# Designing a minibinder against a Streptomyces LuxR family regulator

A tyrosine stands on one helix of our target, a LuxR family transcriptional regulator from Streptomyces, offering a ring to pack against and a hydroxyl for hydrogen bonding. Leucines and a cysteine share its helix, while a tryptophan and short loops border the site.

Target sequence: MSETETPYAAPARAPGGPHWKPALGRVGRLTPREQETFLLLAEGLSNESMAQRLHVTERTVRAHVAAVMEKLELSSRLAVCLASYAFATEGIPRPV

Starting minibinder, 94 residues: SEERERRIRRLAKFLYRLIRLVFEDNKEPIREAIREISDAIRYVFRRNGYSGAETAELRRAKASLLAEIPASAEEFHEKLFAAEEEILRRKAEQ

Predicted structure:
Amino acid sequence: MSETETPYAAPARAPGGPHWKPALGRVGRLTPREQETFLLLAEGLSNESMAQRLHVTERTVRAHVAAVMEKLELSSRLAVCLASYAFATEGIPRPV
Amino acid sequence: SEERERRIRRLAKFLYRLIRLVFEDNKEPIREAIREISDAIRYVFRRNGYSGAETAELRRAKASLLAEIPASAEEFHEKLFAAEEEILRRKAEQ
Repeated sequence: MSETETPYAAPARAPGGPHWKPALGRVGRLTPREQETFLLLAEGLSNESMAQRLHVTERTVRAHVAAVMEKLELSSRLAVCLASYAFATEGIPRPV
Repeated sequence: SEERERRIRRLAKFLYRLIRLVFEDNKEPIREAIREISDAIRYVFRRNGYSGAETAELRRAKASLLAEIPASAEEFHEKLFAAEEEILRRKAEQ
């Protein structure tokens, strides 16, 4: 049974805020390892550099980034990086 | 304040790296990157006490970048950086 295959639908650009802002409320969906990867995106690192920092392969980093994008409901790496930056610098509370 | 300026200048360093990744990765359309990065900069300024009027330079830079898509990460970054520095310069004159 296929149940999680929702195609990305680009949201209309909402006035008053970036489209990635609602994703900040979804950070609680991330596993600890995925959250670790998410937070590193705020440093603007390449997949190679993140792999070195996390002691994993680039393939594993790509898989973690893809999982983060899916769980945060973001369609681009750029949006995830910007969400991570905002999360790290704005003191947004982590979901319980 | 000093903390506010530190956050904004950390953003500038992050943006340089991010813009280079956008060009190196080639997975993100440059027009989309212009919109997303410009909007993120405005968001950070607004969260740090800058008004819409005080950030008008970012709207102008965004419009300029959309009217003539930059050919390189350096050109992209330079236009946004100039707008950010102008906003910071005007605030410091107050």

That tyrosine is the target's Y85, and the binder approaches it with helices 1 and 2. Every structure here is predicted, and every binding outcome is computed from those structures rather than measured. Each step makes one replacement in the best design so far.

## The binder's loop and the start of helix 1

Step 1. The binder's loop residue E28 only grazes target S76 and L78. Does E28K make a better binder than the starting design?

Prediction: No, a poorer one. The variant cannot be placed reliably on the target, so its contacts offer no explanation. The reversed charge may be unwelcome near target R77.

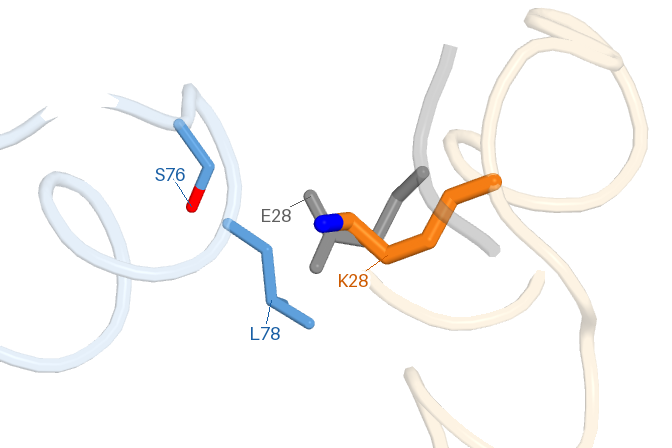
E28K beside target S76 and L78, with the old side chain gray, the new one orange and target residues blue. Only one of the repeated predictions is pictured each time, with dashes for its possible hydrogen bonds; some don't hold up in repeat predictions, and the text doesn't count them.

Step 2. On helix 1, R7 makes a backbone hydrogen bond to target Y85. What does R7K do to affinity?

Prediction: Nothing discernible. Lysine loses the bond and merely brushes Y85, which suggests that this bond contributes little. We keep R7.

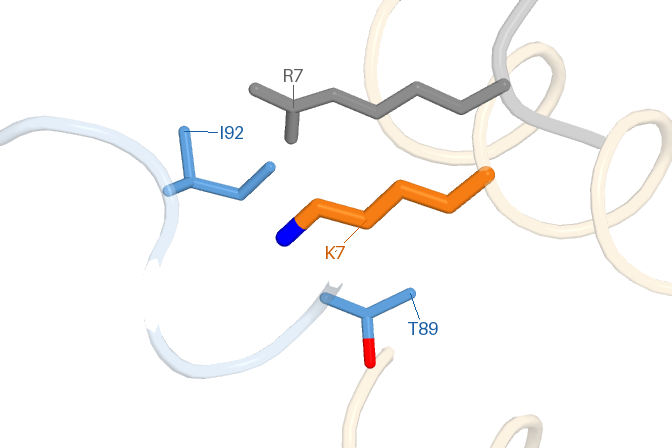
R7K with target T89 and I92.

Step 3. One turn along, R10 hardly reaches target Y85 and T89. Is R10P a gain or a loss for binding?

Prediction: Seemingly neither. Proline holds no lasting contact, and the binder shifts, bringing its R7, A40 and Y43 against target I92, W20 and A86, respectively. These contacts may offset proline's usual strain on a helix. R10 stays.

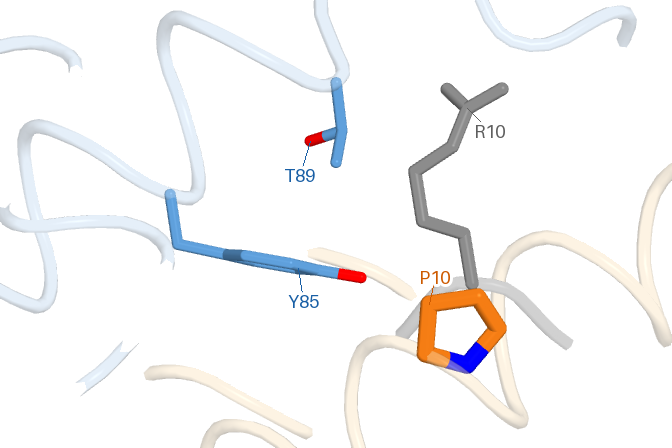
R10P with target Y85 and T89.

## Where both helices meet the hydrophobic patch

Step 4. On helix 2, A40 rests against target L82. Is the A40F version a better binder?

Prediction: Yes, far better. The ring reaches target W20 and Y85 as well as L82, and binder F14 now meets L82 too. Phenylalanine probably fills hydrophobic space that a methyl group leaves empty. This becomes the best design so far.

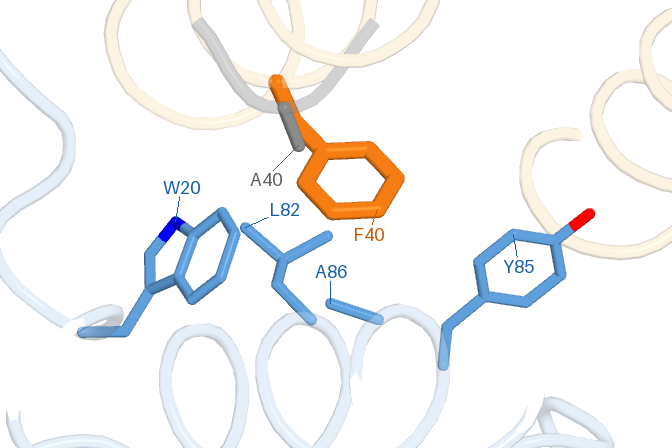
A40F among target W20, L82, Y85 and A86.

Step 5. Nearby, binder E36 hydrogen-bonds to target H19 and lies against both H19 and L78. How does E36N affect affinity?

Prediction: There is no discernible effect. Asparagine retains only the L78 contact, so neither the charge nor the hydrogen bond seems essential in this design. We keep E36.

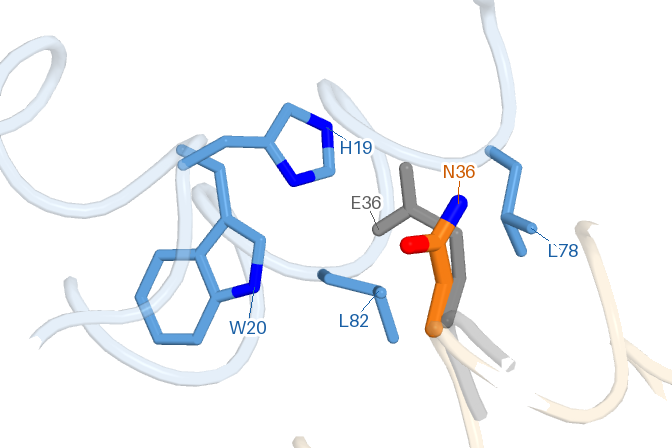
E36N with target H19, W20, L78 and L82.

Step 6. L18, on helix 1, nestles against target L78, C81 and L82. Would you call L18F a gain or a loss?

Prediction: Seemingly a large loss. The ring keeps those partners and adds target G44, but the binder moves and its F14 loses target G44, C81 and L82. The extra bulk probably dislodges that neighbor.

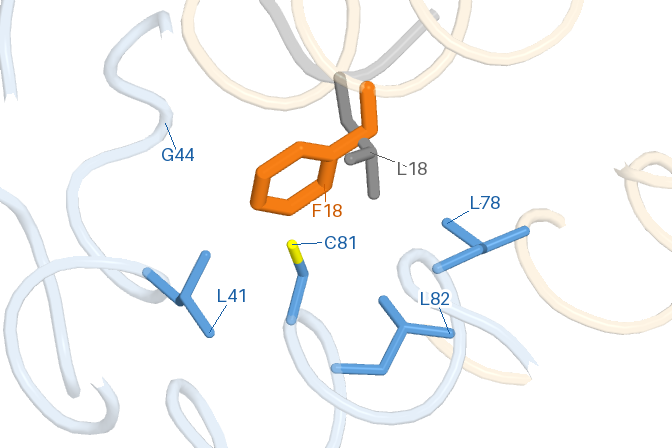
L18F among target L41, G44, L78, C81 and L82.

Step 7. Return to binder E36, bonded to target H19 and touching L78. Does the shorter acid of E36D make a better binder?

Prediction: No, the two are on par. Aspartate gives up packing against H19 but preserves the hydrogen bond and the L78 contact, apparently enough here. E36 remains.

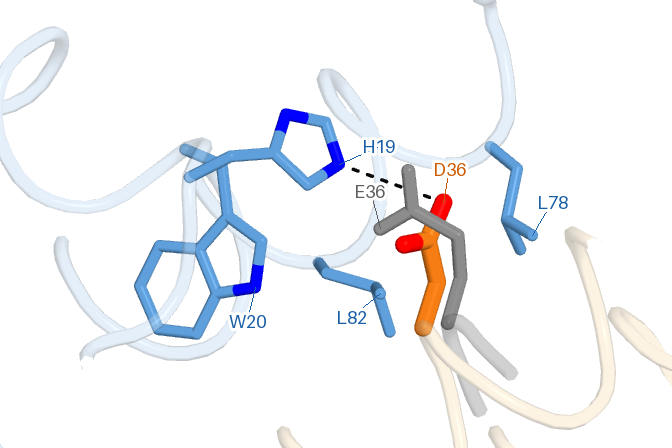
E36D with target H19, W20, L78 and L82.

Step 8. F14, on helix 1, spans target A42, G44, C81, L82 and Y85. What happens to affinity with F14H?

Prediction: It falls sharply. No trustworthy bound arrangement emerges, so we cannot read new contacts. A smaller, polar ring presumably suits this largely nonpolar surface poorly.

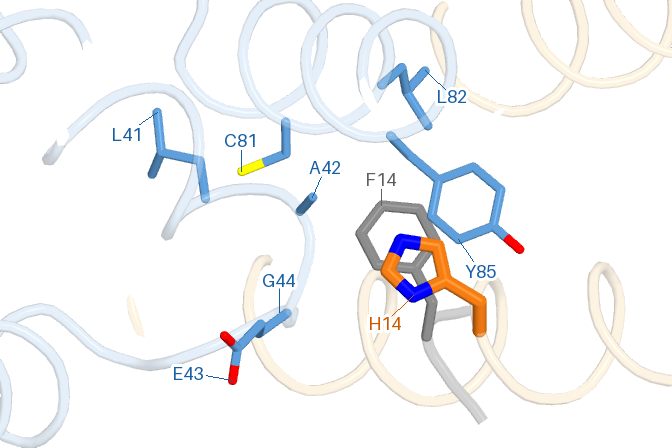
F14H laid onto the earlier design's pose, with target residues including A42, G44, C81, L82 and Y85.

Step 9. Y43, on helix 2, touches target P18, W20 and K21 and hydrogen-bonds to E90. Does binding gain or lose from Y43V?

Prediction: It looks like a wash. Valine keeps only W20. Binder F40 picks up target A86, while binder E36 loses its bond to target H19. The tyrosine's longer reach seems dispensable, though Y43 stays.

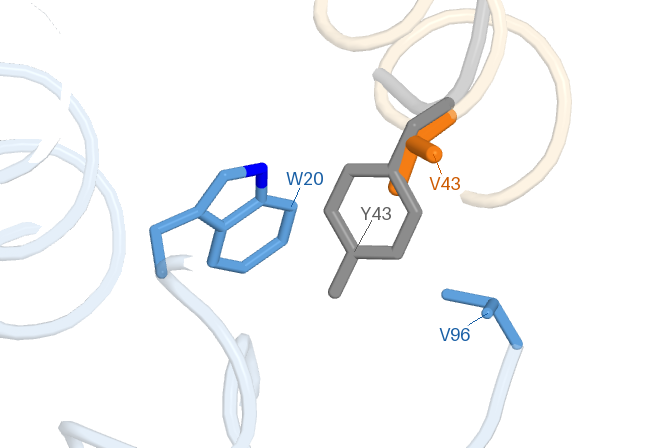
Y43V with target W20 and V96, the old binder laid onto the new pose.

## Helix 1 and the connecting loop

Step 10. N26 sits in the binder's loop, with no persistent target contact. Is N26G better than the best design so far?

Prediction: Yes, it is the better binder. Glycine has no regular partner either, so contacts do not explain the result. Its flexible backbone may let the loop turn more easily. We carry G26 forward with F40.

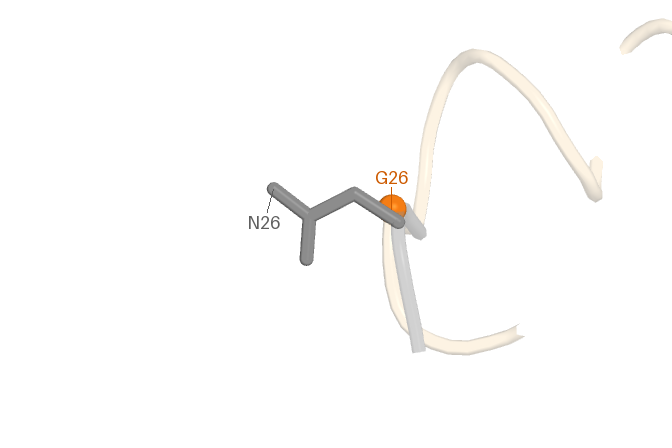
N26G, with no target residue close enough to be drawn.

Step 11. L21, on helix 1, leans on the target loop at L45 and S46. What is the effect of L21Y on affinity?

Prediction: Affinity drops steeply. Tyrosine leaves both partners for target R77, and a backbone hydrogen bond gained between binder L11 and target Y85 does not compensate. The ring is probably too large for leucine's seat.

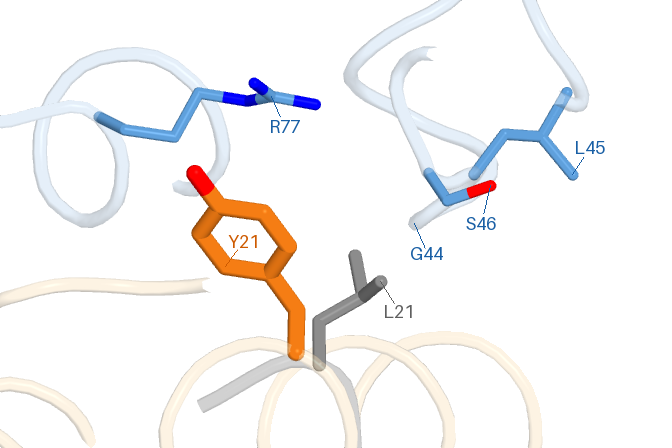
L21Y with target G44, L45, S46 and R77.

Step 12. Consider binder L18 again, against target L78, C81 and L82. Is L18R a gain or a loss, in your view?

Prediction: Seemingly a heavy loss. Arginine touches target G44 and C81 but neither leucine. Binder R17, L21 and E36 lose their packing against target G44, S46 and H19, respectively, although binder E28 gains a hydrogen bond to the backbone of target L78. With both a ring and a charged chain faring badly, this spot appears to need a modest hydrophobic group.

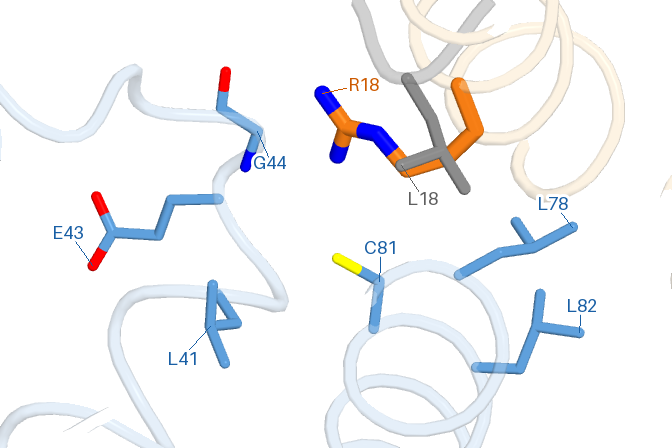
L18R among target L41, E43, G44, L78, C81 and L82.

Step 13. In the best design so far, loop residue E28 lies against target L78. Does E28Y give a better binder?

Prediction: No, a poorer one. Yet tyrosine touches target S76 and L78, binder L11 gains a backbone hydrogen bond to target Y85, and binder R47 no longer sits near the like charge of target K21. These changes do not explain the decline; as with lysine, the missing carboxylate may matter.

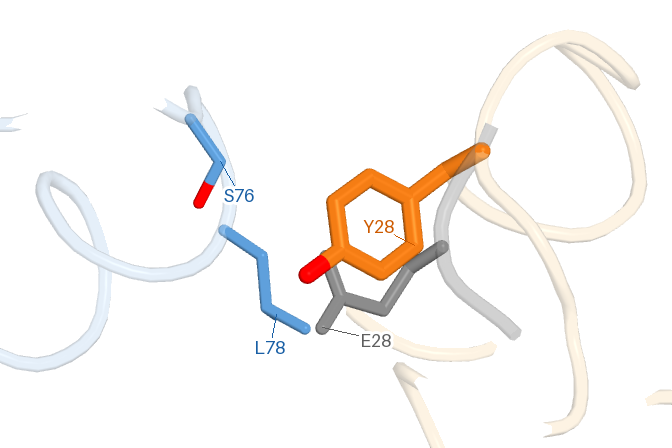
E28Y beside target S76 and L78.

Step 14. L11, on helix 1, presses against target Y85. How does affinity respond to L11A?

Prediction: It increases. Alanine still touches Y85 and makes a backbone hydrogen bond to it, while binder F14 and L18 release target L82. A smaller side chain may seat the tyrosine more comfortably; the bond alone is an unlikely explanation, since poorer variants also have it. A11 joins G26 and F40.

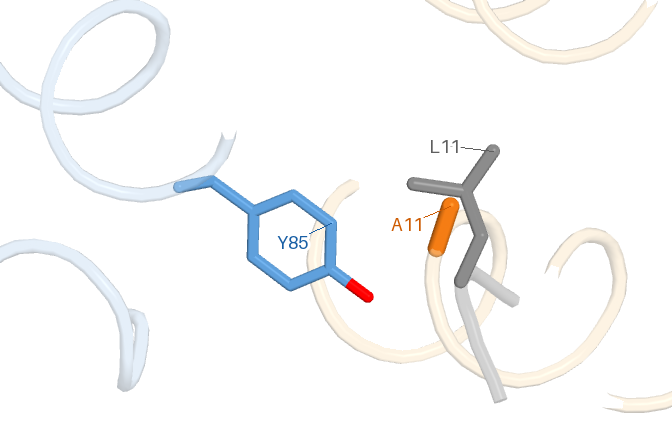
L11A beside target Y85.

## The rim around target L78

Step 15. Binder E36 still hydrogen-bonds to target H19 and contacts H19 and L78. With A11 and G26 now present, is E36D a gain or a loss?

Prediction: Seemingly a loss. Aspartate touches H19 without the bond and loses L78, while binder Y43 stops packing against target E90. Both earlier neutral variants at this position kept L78, so the shorter reach may cost something only when that contact goes too.

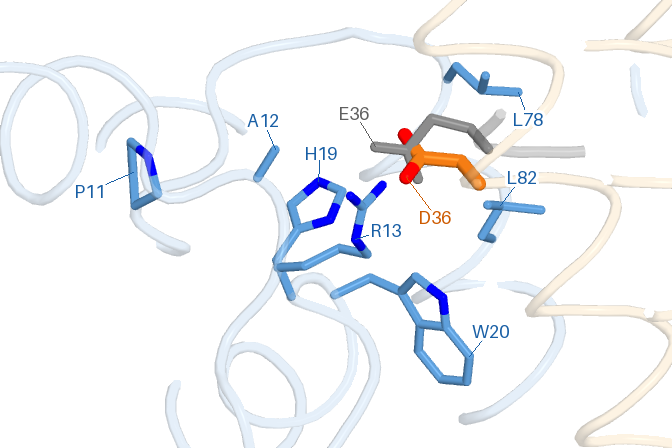
E36D with target residues including H19, W20, L78 and L82.

Step 16. E32, on helix 2, just skims target L78. Is the E32Q version the better binder?

Prediction: No, they are level. Glutamine makes the same faint contact, suggesting that charge matters little at this peripheral position. We keep E32.

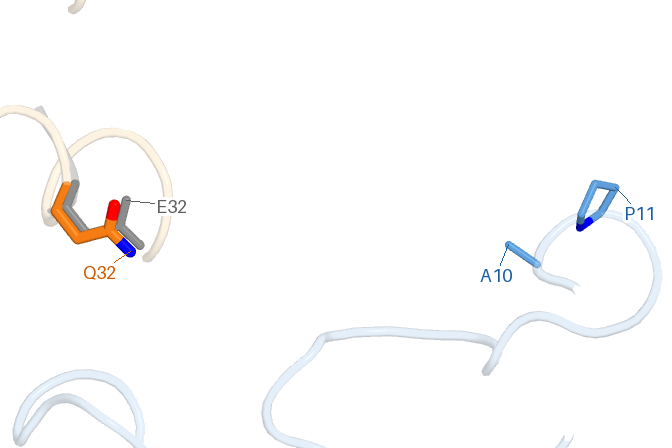
E32Q with target A10 and P11.

Step 17. Binder E28 continues to rest on target L78. What does E28A do to affinity?

Prediction: Affinity decreases greatly. Alanine has no stable hold on the target, and the binder repositions. Its F14 and L18 regain target L82, but its Y43 loses target P18 and its R35 approaches the like charge of target R13. Since lysine and tyrosine also fare worse, glutamate's reach and negative charge may together steady the loop.

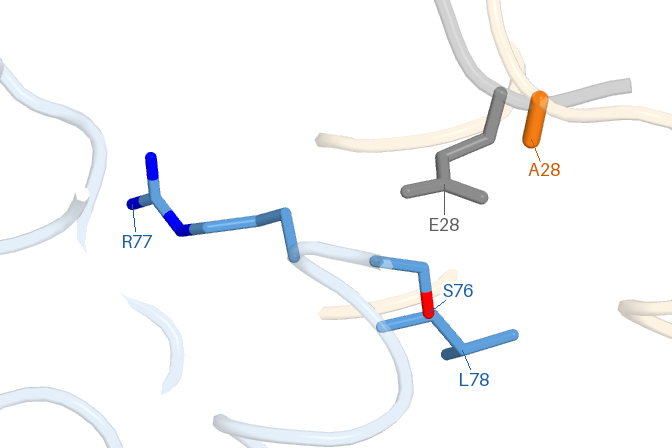
E28A with target S76, R77 and L78.

## The whole interface

The best design overall carries L11A, N26G and A40F. It is predicted to bind far better than the start, and its interface is modelled with confidence.

Final sequence: SEERERRIRRAAKFLYRLIRLVFEDGKEPIREAIREISDFIRYVFRRNGYSGAETAELRRAKASLLAEIPASAEEFHEKLFAAEEEILRRKAEQ

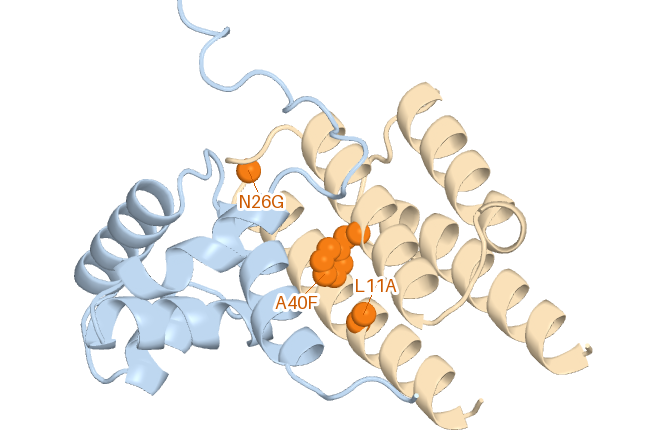
The final complex, with the target pale blue, the binder pale orange and the side chains that differ from the start as orange spheres.

So what does this target want? The predictions favor a fitted hydrophobic face. On the binder, that means phenylalanine at 40 against target W20, L82 and Y85, phenylalanine at 14 between target G44 and Y85, leucine at 18 on target L78 and C81, and leucine at 21 beside target L45 and S46. At binder position 11, next to target Y85, a small alanine is preferred to leucine.

Around that face, the predictions favor glycine at binder position 26 and glutamate at 28, with glutamate also the safest choice at 36. Binder positions 7, 10, 32 and 43 tolerate the replacements tried. The changes to avoid, by these predictions, are aromatic bulk at 18 or 21, a polar ring at 14, a positive charge at 18, and removal of the glutamate at 28.